# Shaping a minibinder against a SPOR domain-containing protein

The target, a SPOR domain-containing protein from Alphaproteobacteria: MNFLATSLLLCNQKNRMKLLACFLTGFLLLSNKTALAGDYLPPLHYVIIASIKAPKEASQTGQYGGNKFVANIAELESQYRAKCGDVRVWHTDLMDDEQVTWTPSYWFVFAGPGESLDEAKAIKQQNPCAAKGYIKRGSMVIPTRYYVCSDPKFMPNADRKAMCQGW

The starting binder, a 77-residue helical minibinder: SKIEELEELAEKGDKEGVIKLMAEMIQEAKTLESLKKVLEDMAEVMFKVGKKGNKDMKKLYVDLQMMIKIVEEVMKQ

Structure prediction before any mutation:
Amino acid sequence: MNFLATSLLLCNQKNRMKLLACFLTGFLLLSNKTALAGDYLPPLHYVIIASIKAPKEASQTGQYGGNKFVANIAELESQYRAKCGDVRVWHTDLMDDEQVTWTPSYWFVFAGPGESLDEAKAIKQQNPCAAKGYIKRGSMVIPTRYYVCSDPKFMPNADRKAMCQGW
Amino acid sequence: SKIEELEELAEKGDKEGVIKLMAEMIQEAKTLESLKKVLEDMAEVMFKVGKKGNKDMKKLYVDLQMMIKIVEEVMKQ
Repeated sequence: MNFLATSLLLCNQKNRMKLLACFLTGFLLLSNKTALAGDYLPPLHYVIIASIKAPKEASQTGQYGGNKFVANIAELESQYRAKCGDVRVWHTDLMDDEQVTWTPSYWFVFAGPGESLDEAKAIKQQNPCAAKGYIKRGSMVIPTRYYVCSDPKFMPNADRKAMCQGW
Repeated sequence: SKIEELEELAEKGDKEGVIKLMAEMIQEAKTLESLKKVLEDMAEVMFKVGKKGNKDMKKLYVDLQMMIKIVEEVMKQ
């Protein structure tokens, strides 16, 4: 209640552009101070099925942007999902790990992740497309719970599903 | 340019300076098209610096992608 009233008072402009700029500024400031901020998932074990060199422009937009470059990553994901079921596509430049180096500028297709190496091995054995893959540890950076909770592909186990309950 | 200033602050790891300058640049935009362009330019900087291992800049990159999506949705109206 008071956030909206305070924001409107601070913007003080009836211009739609000024209101949007004020909203985005507030979002930016809040993302640094609340659980709404982007964050790294804990280290998990991704079963890598394929790696494709990402086009230069595609490495700027991620998987869920609205421009044409993101449409290409969604098409790749759709093709693999039709063949392989529960797989996803992400960008290596949005992966990090203290021990494992992720080669930059690739789209990668993966099953899982598993919370442990053993879980990832089980996932690898259960998915025919993943049987010849390899397991790589990493921490995925995501923008907010909004992306995790609005796309079931980021919900690999019951604990993440429970995190989104009421969302 | 302010984008060059932003890159310098980001490379120094000055997160508070980066956020302050980003807020200033957002407030200065005059049109939806220029706002989207500014956000895209910021995202390119955060991605570039984030690839070098700066986790804060990788988080900001992802936040910027969400902001770009919001602007794109507003532009559809």

The site has two main parts. A largely nonpolar helical stretch of the target, including Leu20, Ala21, Leu24, Phe27 and Leu28, meets binder helices 2, 3 and 4. A loop-rich surface, including target Gly38 to Tyr40, Tyr64, Asp93 to Asp96 and Val141 to Pro143, mixes nonpolar patches with acidic side chains and exposed backbone.

All structures and binding effects here are model predictions, and experiments might show something different. Each trial mutates the template, meaning the best design so far, and is compared with it.

## Helix 3 and the Asp93 loop

Does Phe47→Thr weaken or strengthen predicted binding? It weakens it. Phe47, on binder helix 3, rests against target Asp93, whereas the threonine variant cannot be placed reliably on the target. A small, polar side chain may leave too little surface for packing here.

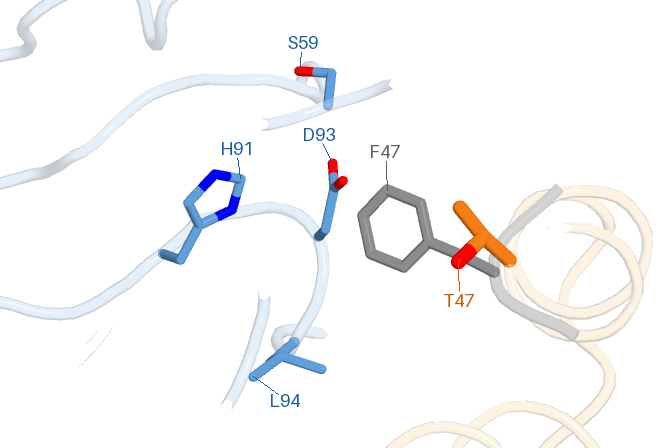
Phe47→Thr near target Ser59, His91, Asp93 and Leu94, with the old side chain in gray, the new one in orange and target residues in blue. Only one of the repeated predictions is pictured each time, with dashes for its possible hydrogen bonds; the discussion ignores those that don't recur across predictions.

Suppose we swap in Phe47→Leu. Would that be an upgrade for binding? Yes, a predicted upgrade, and Leu47 enters the template. The side chain now lies against target Ser59 in place of Asp93. Elsewhere, binder Lys55 reaches target Asp96, binder Val62 trades target Ile142 for Gly38, and binder Lys59 stops packing against target Asp39. Leucine may fit more easily than the ring while keeping the position nonpolar.

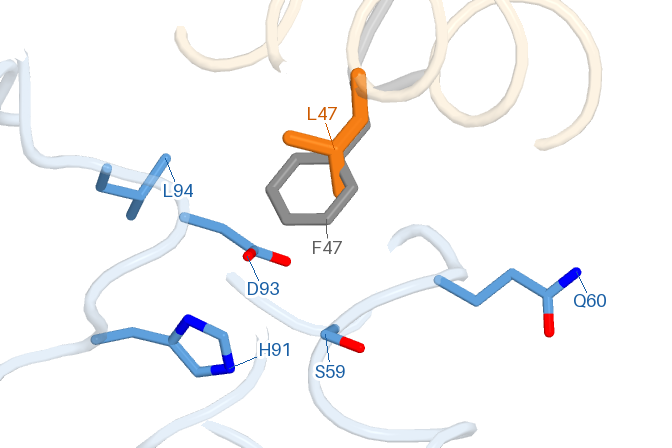
Phe47→Leu beside target Ser59, Gln60, Asp93 and Leu94.

Is binding lost with Leu47→Gln + Gln65→Met? Yes, predicted binding declines steeply. In the template, Leu47 touches target Ser59, and Gln65 on helix 4 lies along target Gly62, Tyr64 and Gly65. The variant has no dependable bound arrangement. One position turns polar while the other turns nonpolar, and either could be responsible.

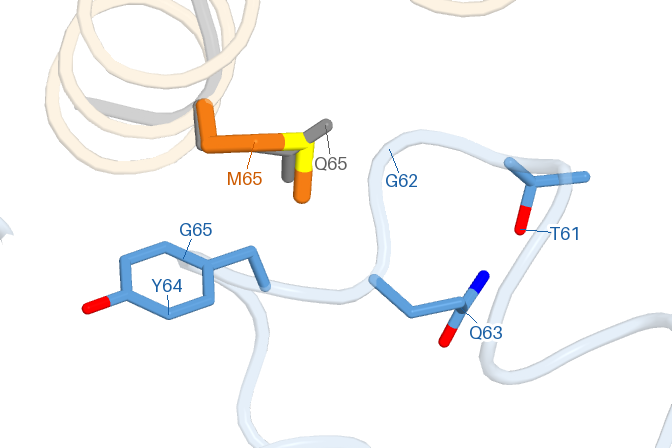
Gln65→Met, with the variant laid onto the earlier design's pose, near target Thr61 to Gly65.

## Helix 4 and the neighbouring contacts

Tighter or looser binding after Tyr61→Phe + Met66→Glu? Tighter, the model predicts, and both helix 4 mutations join the template. Binder Tyr61 hydrogen-bonds to the backbone of target Thr61 and touches Leu94. Without the hydroxyl, Phe61 keeps Leu94 and adds target Phe69, a suitably nonpolar setting. Binder Met66 only grazes target Phe27, Pro143 and Thr144, while Glu66 packs against Phe27 and Ala37 and forms a salt bridge with Arg145. The binder also shifts, and neither mutation can be credited alone.

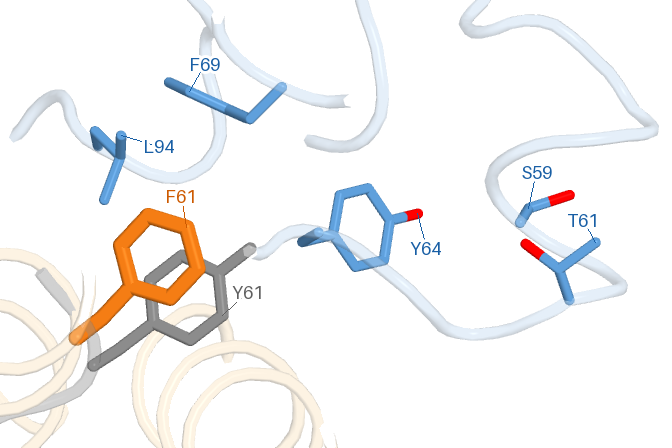
Tyr61→Phe among target Thr61, Tyr64, Phe69 and Leu94.

Does Ile19→Tyr + Lys58→Ile weaken or strengthen binding? It greatly weakens it in the model. On binder helix 2, Tyr19 keeps isoleucine's contacts with target Leu28 and Asn32 and adds a hydrogen bond to Asn32. On helix 4, Lys58 has a salt bridge to target Asp96 and hydrogen bonds to the backbone of Asp93 and Met95. Ile58 can make none of these and meets target Val141 as the binder moves. Losing that polar network is a plausible cause, though it is not tested separately.

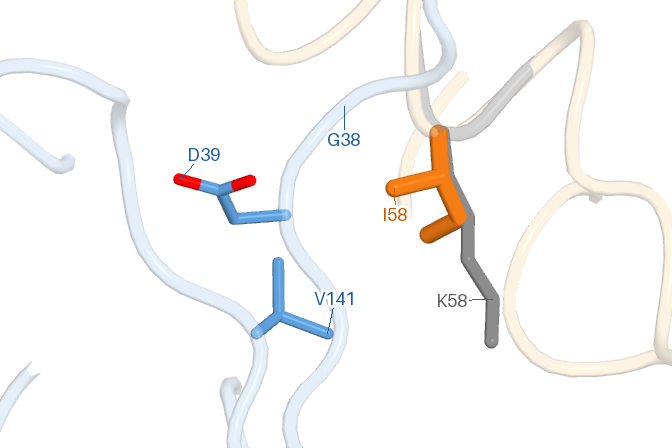
Lys58→Ile, with the old binder laid onto the new pose, near target Gly38, Asp39 and Val141.

Suppose the binder carries Asp63→Glu. Would that be an upgrade? No, a downgrade in predicted binding. Asp63 on helix 4 sits against target Ala37, while the longer glutamate reaches Ser31 and hydrogen-bonds to Thr144. Meanwhile binder Lys58 loses its hold on target Tyr40, Leu94 and the Met95 backbone. The added reach seems to cost more elsewhere than it gains locally.

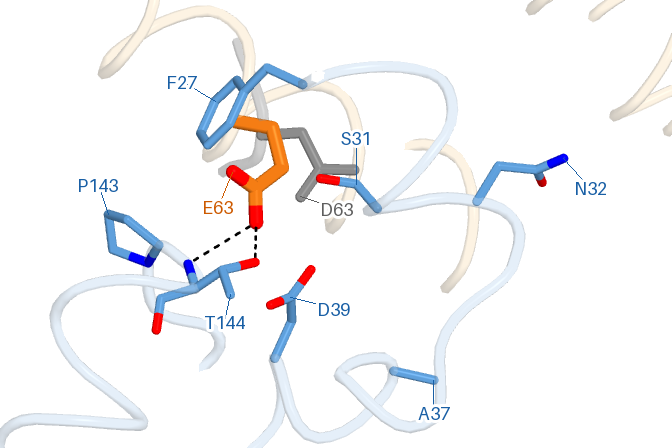
Asp63→Glu near target Phe27, Ser31, Ala37 and Thr144.

Is binding lost with Gln27→Tyr? No, it is predicted to be preserved. Gln27 on binder helix 2 hydrogen-bonds to target Thr25 and the Ala21 backbone. Tyrosine instead lies across Ala21, Cys22 and Thr25, and the broader packing apparently offsets the missing bonds. With no clear gain, the template keeps Gln27.

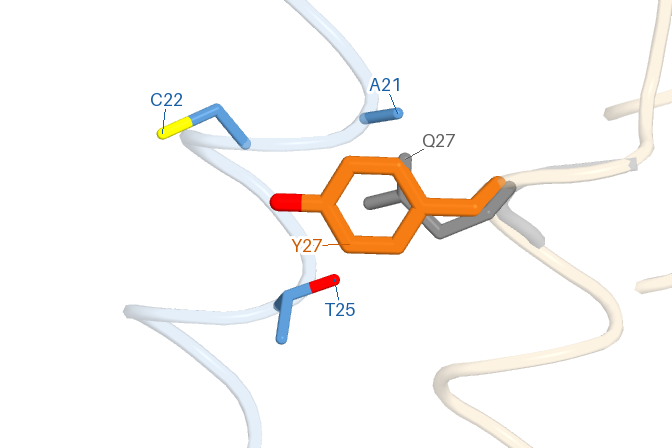
Gln27→Tyr beside target Ala21, Cys22 and Thr25.

## The surface around Asp93 and Gly66

Tighter or looser binding after Leu47→Lys + Lys51→Asn? Far looser, by prediction. In the current template, Leu47 nestles among target Tyr64, Asp93 and Leu94, and Lys51, a turn along helix 3, touches Asp93. The model finds no convincing placement for the variant. The pair puts a charge into a partly nonpolar patch and removes one beside an acidic residue, and either change might hurt.

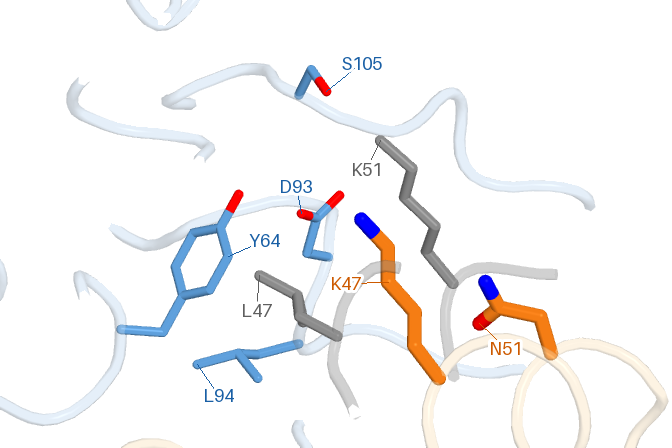
Leu47→Lys + Lys51→Asn near target Tyr64, Asp93, Leu94 and Ser105.

Does Gln65→Lys + Glu72→Ser weaken or strengthen binding? It sharply weakens computed binding. These helix 4 residues hydrogen-bond to the target backbone, Gln65 at Gly66 and Glu72 at Asn67. Once they are replaced, the binder's position is uncertain. Serine may be too short and lysine a poor substitute for an amide, but their effects cannot be separated.

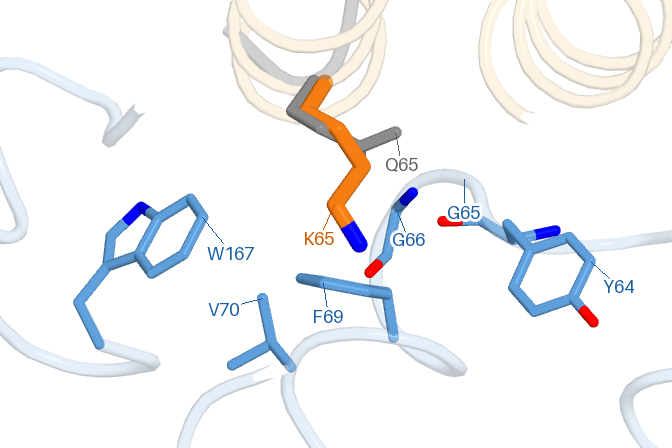
Gln65→Lys, with the variant laid onto the earlier design's pose, near target Tyr64, Gly65, Gly66 and Phe69.

Suppose we introduce Leu47→Lys alone. Would that be an upgrade for binding? No, a large predicted downgrade. Leucine's packing against target Tyr64, Asp93 and Leu94 gives way to an unreliable complex, even with binder Lys51 intact. The nearby Asp93 might seem to invite a positive charge, but its nonpolar neighbours probably matter more at this position.

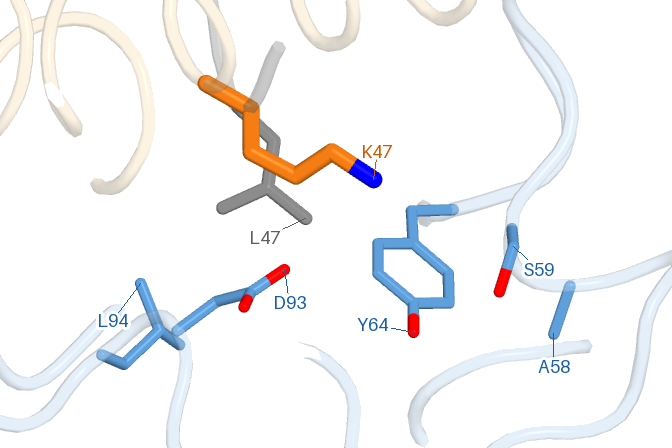
Leu47→Lys among target Ser59, Tyr64, Asp93 and Leu94.

## Along the target's nonpolar helix

Is binding lost with Ile19→Leu + Phe61→Leu? Yes, modelled binding falls a long way. Binder Ile19 rests on target Leu28 and Asn32, and binder Phe61 on target Phe69 and Leu94. The variant yields no trustworthy contacts to compare. Both positions stay nonpolar, which suggests that shape or size matters at one or both.

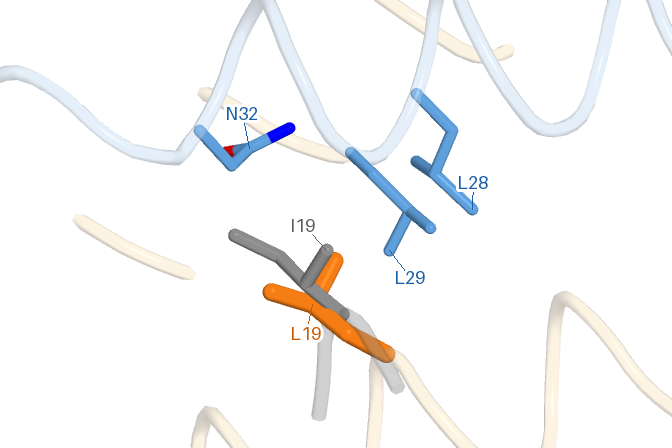
Ile19→Leu beside target Leu28, Leu29 and Asn32.

Tighter or looser binding after Ile26→Arg? Much looser, the model says. Ile26 on helix 2 covers target Ala21, whereas arginine lies against Leu28. Other helix 2 contacts disappear: binder Lys15 with target Asn32, Met22 with target Leu28, and Gln27 with the target's Ala21 backbone. A long, charged side chain appears to disturb the close fit between the helices.

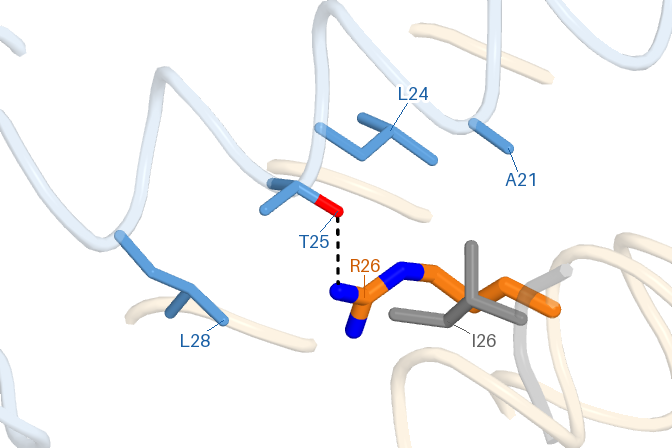
Ile26→Arg near target Ala21, Leu24, Thr25 and Leu28.

Does Ile70→Phe weaken or strengthen binding? Neither; predicted binding is steady. Ile70 on helix 4 touches target Met1, Phe23 and Leu24. The ring keeps Met1 and Phe23, gives up Leu24 and reaches Leu4 and Leu20. This broad greasy patch seems to accept either side chain, and Ile70 stays in the template.

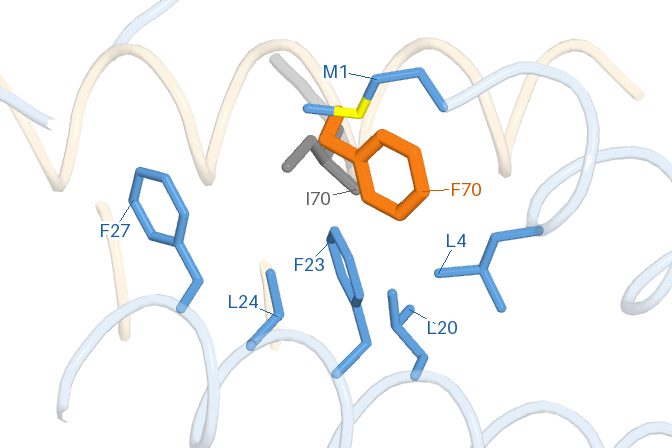
Ile70→Phe among target Met1, Leu4, Leu20, Phe23 and Leu24.

## The target's loops and the edge of its helix

Suppose we swap in Leu47→Tyr. Would that be an upgrade? No, binding is expected to weaken. Tyrosine hydrogen-bonds to target Asp93 and the Ser59 backbone, but gives up leucine's contacts with Tyr64 and Leu94. Binder Lys58 also loses its salt bridge to target Asp96. The new hydrogen bonds apparently do not repay those losses.

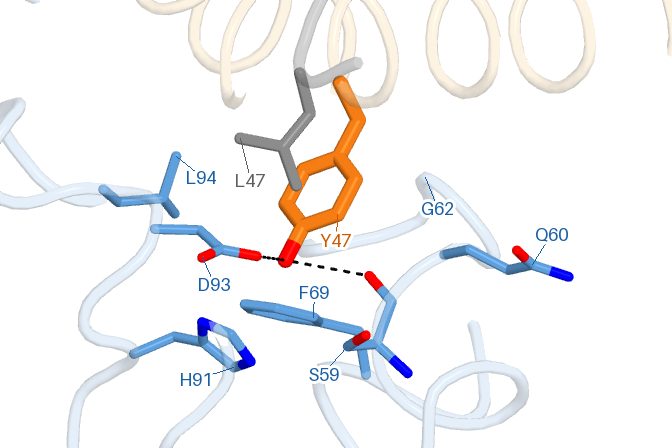
Leu47→Tyr near target Ser59, Gln60, Asp93 and Leu94.

Is binding lost with Val62→Asn? Yes, it declines heavily in the prediction. Val62 on helix 4 tucks against target Gly38, Val141, Ile142 and Pro143, while the asparagine variant has no well-defined placement. A polar amide probably finds too few hydrogen-bond partners in this mostly nonpolar spot to make up for leaving water.

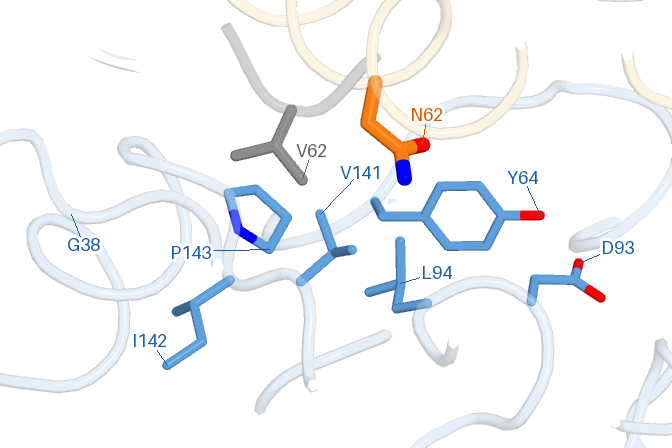
Val62→Asn beside target Gly38, Val141, Ile142 and Pro143.

Tighter or looser binding after Gln27→Asp + Lys59→Glu? Far looser, as computed. Binder Gln27 hydrogen-bonds to target Ala21 and Thr25, but the shorter Asp27 only brushes Ala21. Lys59 on helix 4 donates hydrogen bonds to the backbone of target Ser31, Thr34 and Gly38, which glutamate cannot do, and Glu59 merely skims Asn32. The binder shifts, and its Lys55 leaves target Tyr40 and Asp96. Both mutations remove hydrogen bonds, so both may contribute.

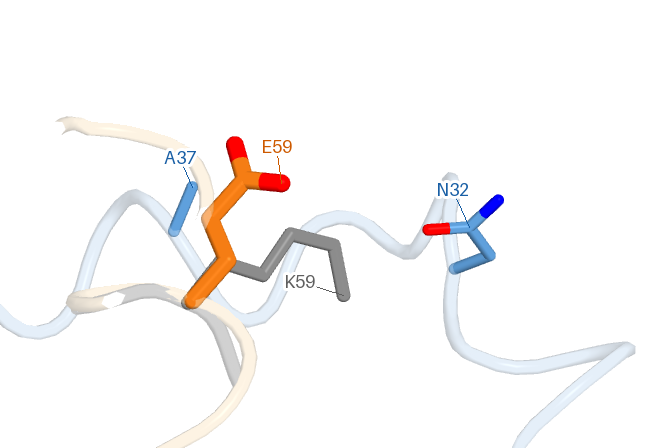
Lys59→Glu, with the old binder laid onto the new pose, near target Asn32 and Ala37.

Does Thr31→Asp + Leu47→Phe weaken or strengthen binding? Neither; it holds about level in the model, and the template is unchanged. Binder residue 31, in a loop, hardly reaches target Met17 in either form. Phe47 keeps leucine's partners and adds target His91. Binder Glu44 gains hydrogen bonds to the target backbone, while binder Lys55 and Lys58 lose contacts. Leucine's earlier advantage over phenylalanine does not show here, perhaps because of the changed template or the accompanying Asp31.

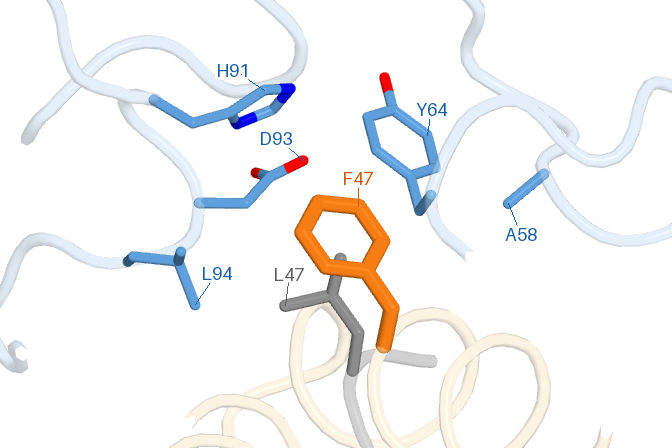
Leu47→Phe among target Tyr64, His91, Asp93 and Leu94.

Suppose the binder carries Asp63→Thr. Would that be an upgrade for binding? Yes, a predicted upgrade, and Thr63 enters the template. Threonine keeps the contact with target Ala37 and adds Phe27. Binder Glu40 now meets target Gly66, and binder Lys58 trades packing against target Tyr40 for Asp93. A compact, uncharged side chain with a methyl group plausibly suits this nonpolar edge better than aspartate or glutamate does.

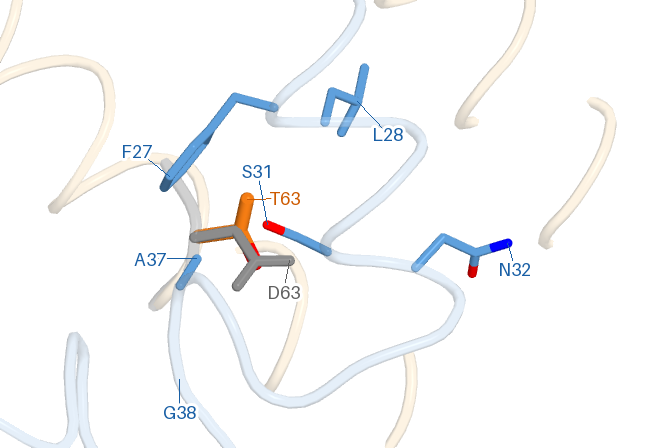
Asp63→Thr near target Phe27, Ser31, Ala37 and Gly38.

## The interface as a whole

The best design carries Phe47→Leu + Tyr61→Phe + Asp63→Thr + Met66→Glu. It is predicted to bind far better than the starting binder, and its interface is modelled with confidence.

Its sequence: SKIEELEELAEKGDKEGVIKLMAEMIQEAKTLESLKKVLEDMAEVMLKVGKKGNKDMKKLFVTLQEMIKIVEEVMKQ

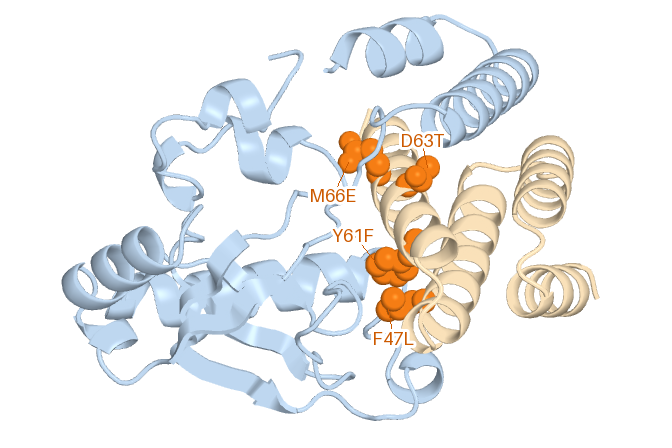
The whole final complex, with the target in pale blue, the binder in pale orange and side chains that differ from the start as orange spheres.

Along the target's nonpolar helix, the predictions favor a matching nonpolar face, supplied by binder Ile19, Met22, Ile26, Leu35, Met67 and Ile70. Position 70 also accepts phenylalanine, and nearby position 27 takes glutamine or tyrosine. Beside target Phe27 and Ala37, binder position 63 does best with small, neutral threonine.

Against the loops, the predictions favor a sizeable nonpolar residue such as leucine at binder position 47, and valine at 62. Binder Phe61 and Glu66 are supported only as a pair, and the salt bridge to target Arg145 is absent from the final model. Binder Lys58 and Lys59 complement target Asp96, Asp39 and the nearby backbone, while binder Gln65 and Glu72 meet target Gly66 and Asn67. These residues look worth keeping, although the evidence comes from paired mutations.

The predictions argue against polar or charged side chains at binder position 47, asparagine at 62, arginine at 26 and glutamate at 63. They also caution against gaining a hydrogen bond at the expense of nonpolar packing or the contacts made by Lys58.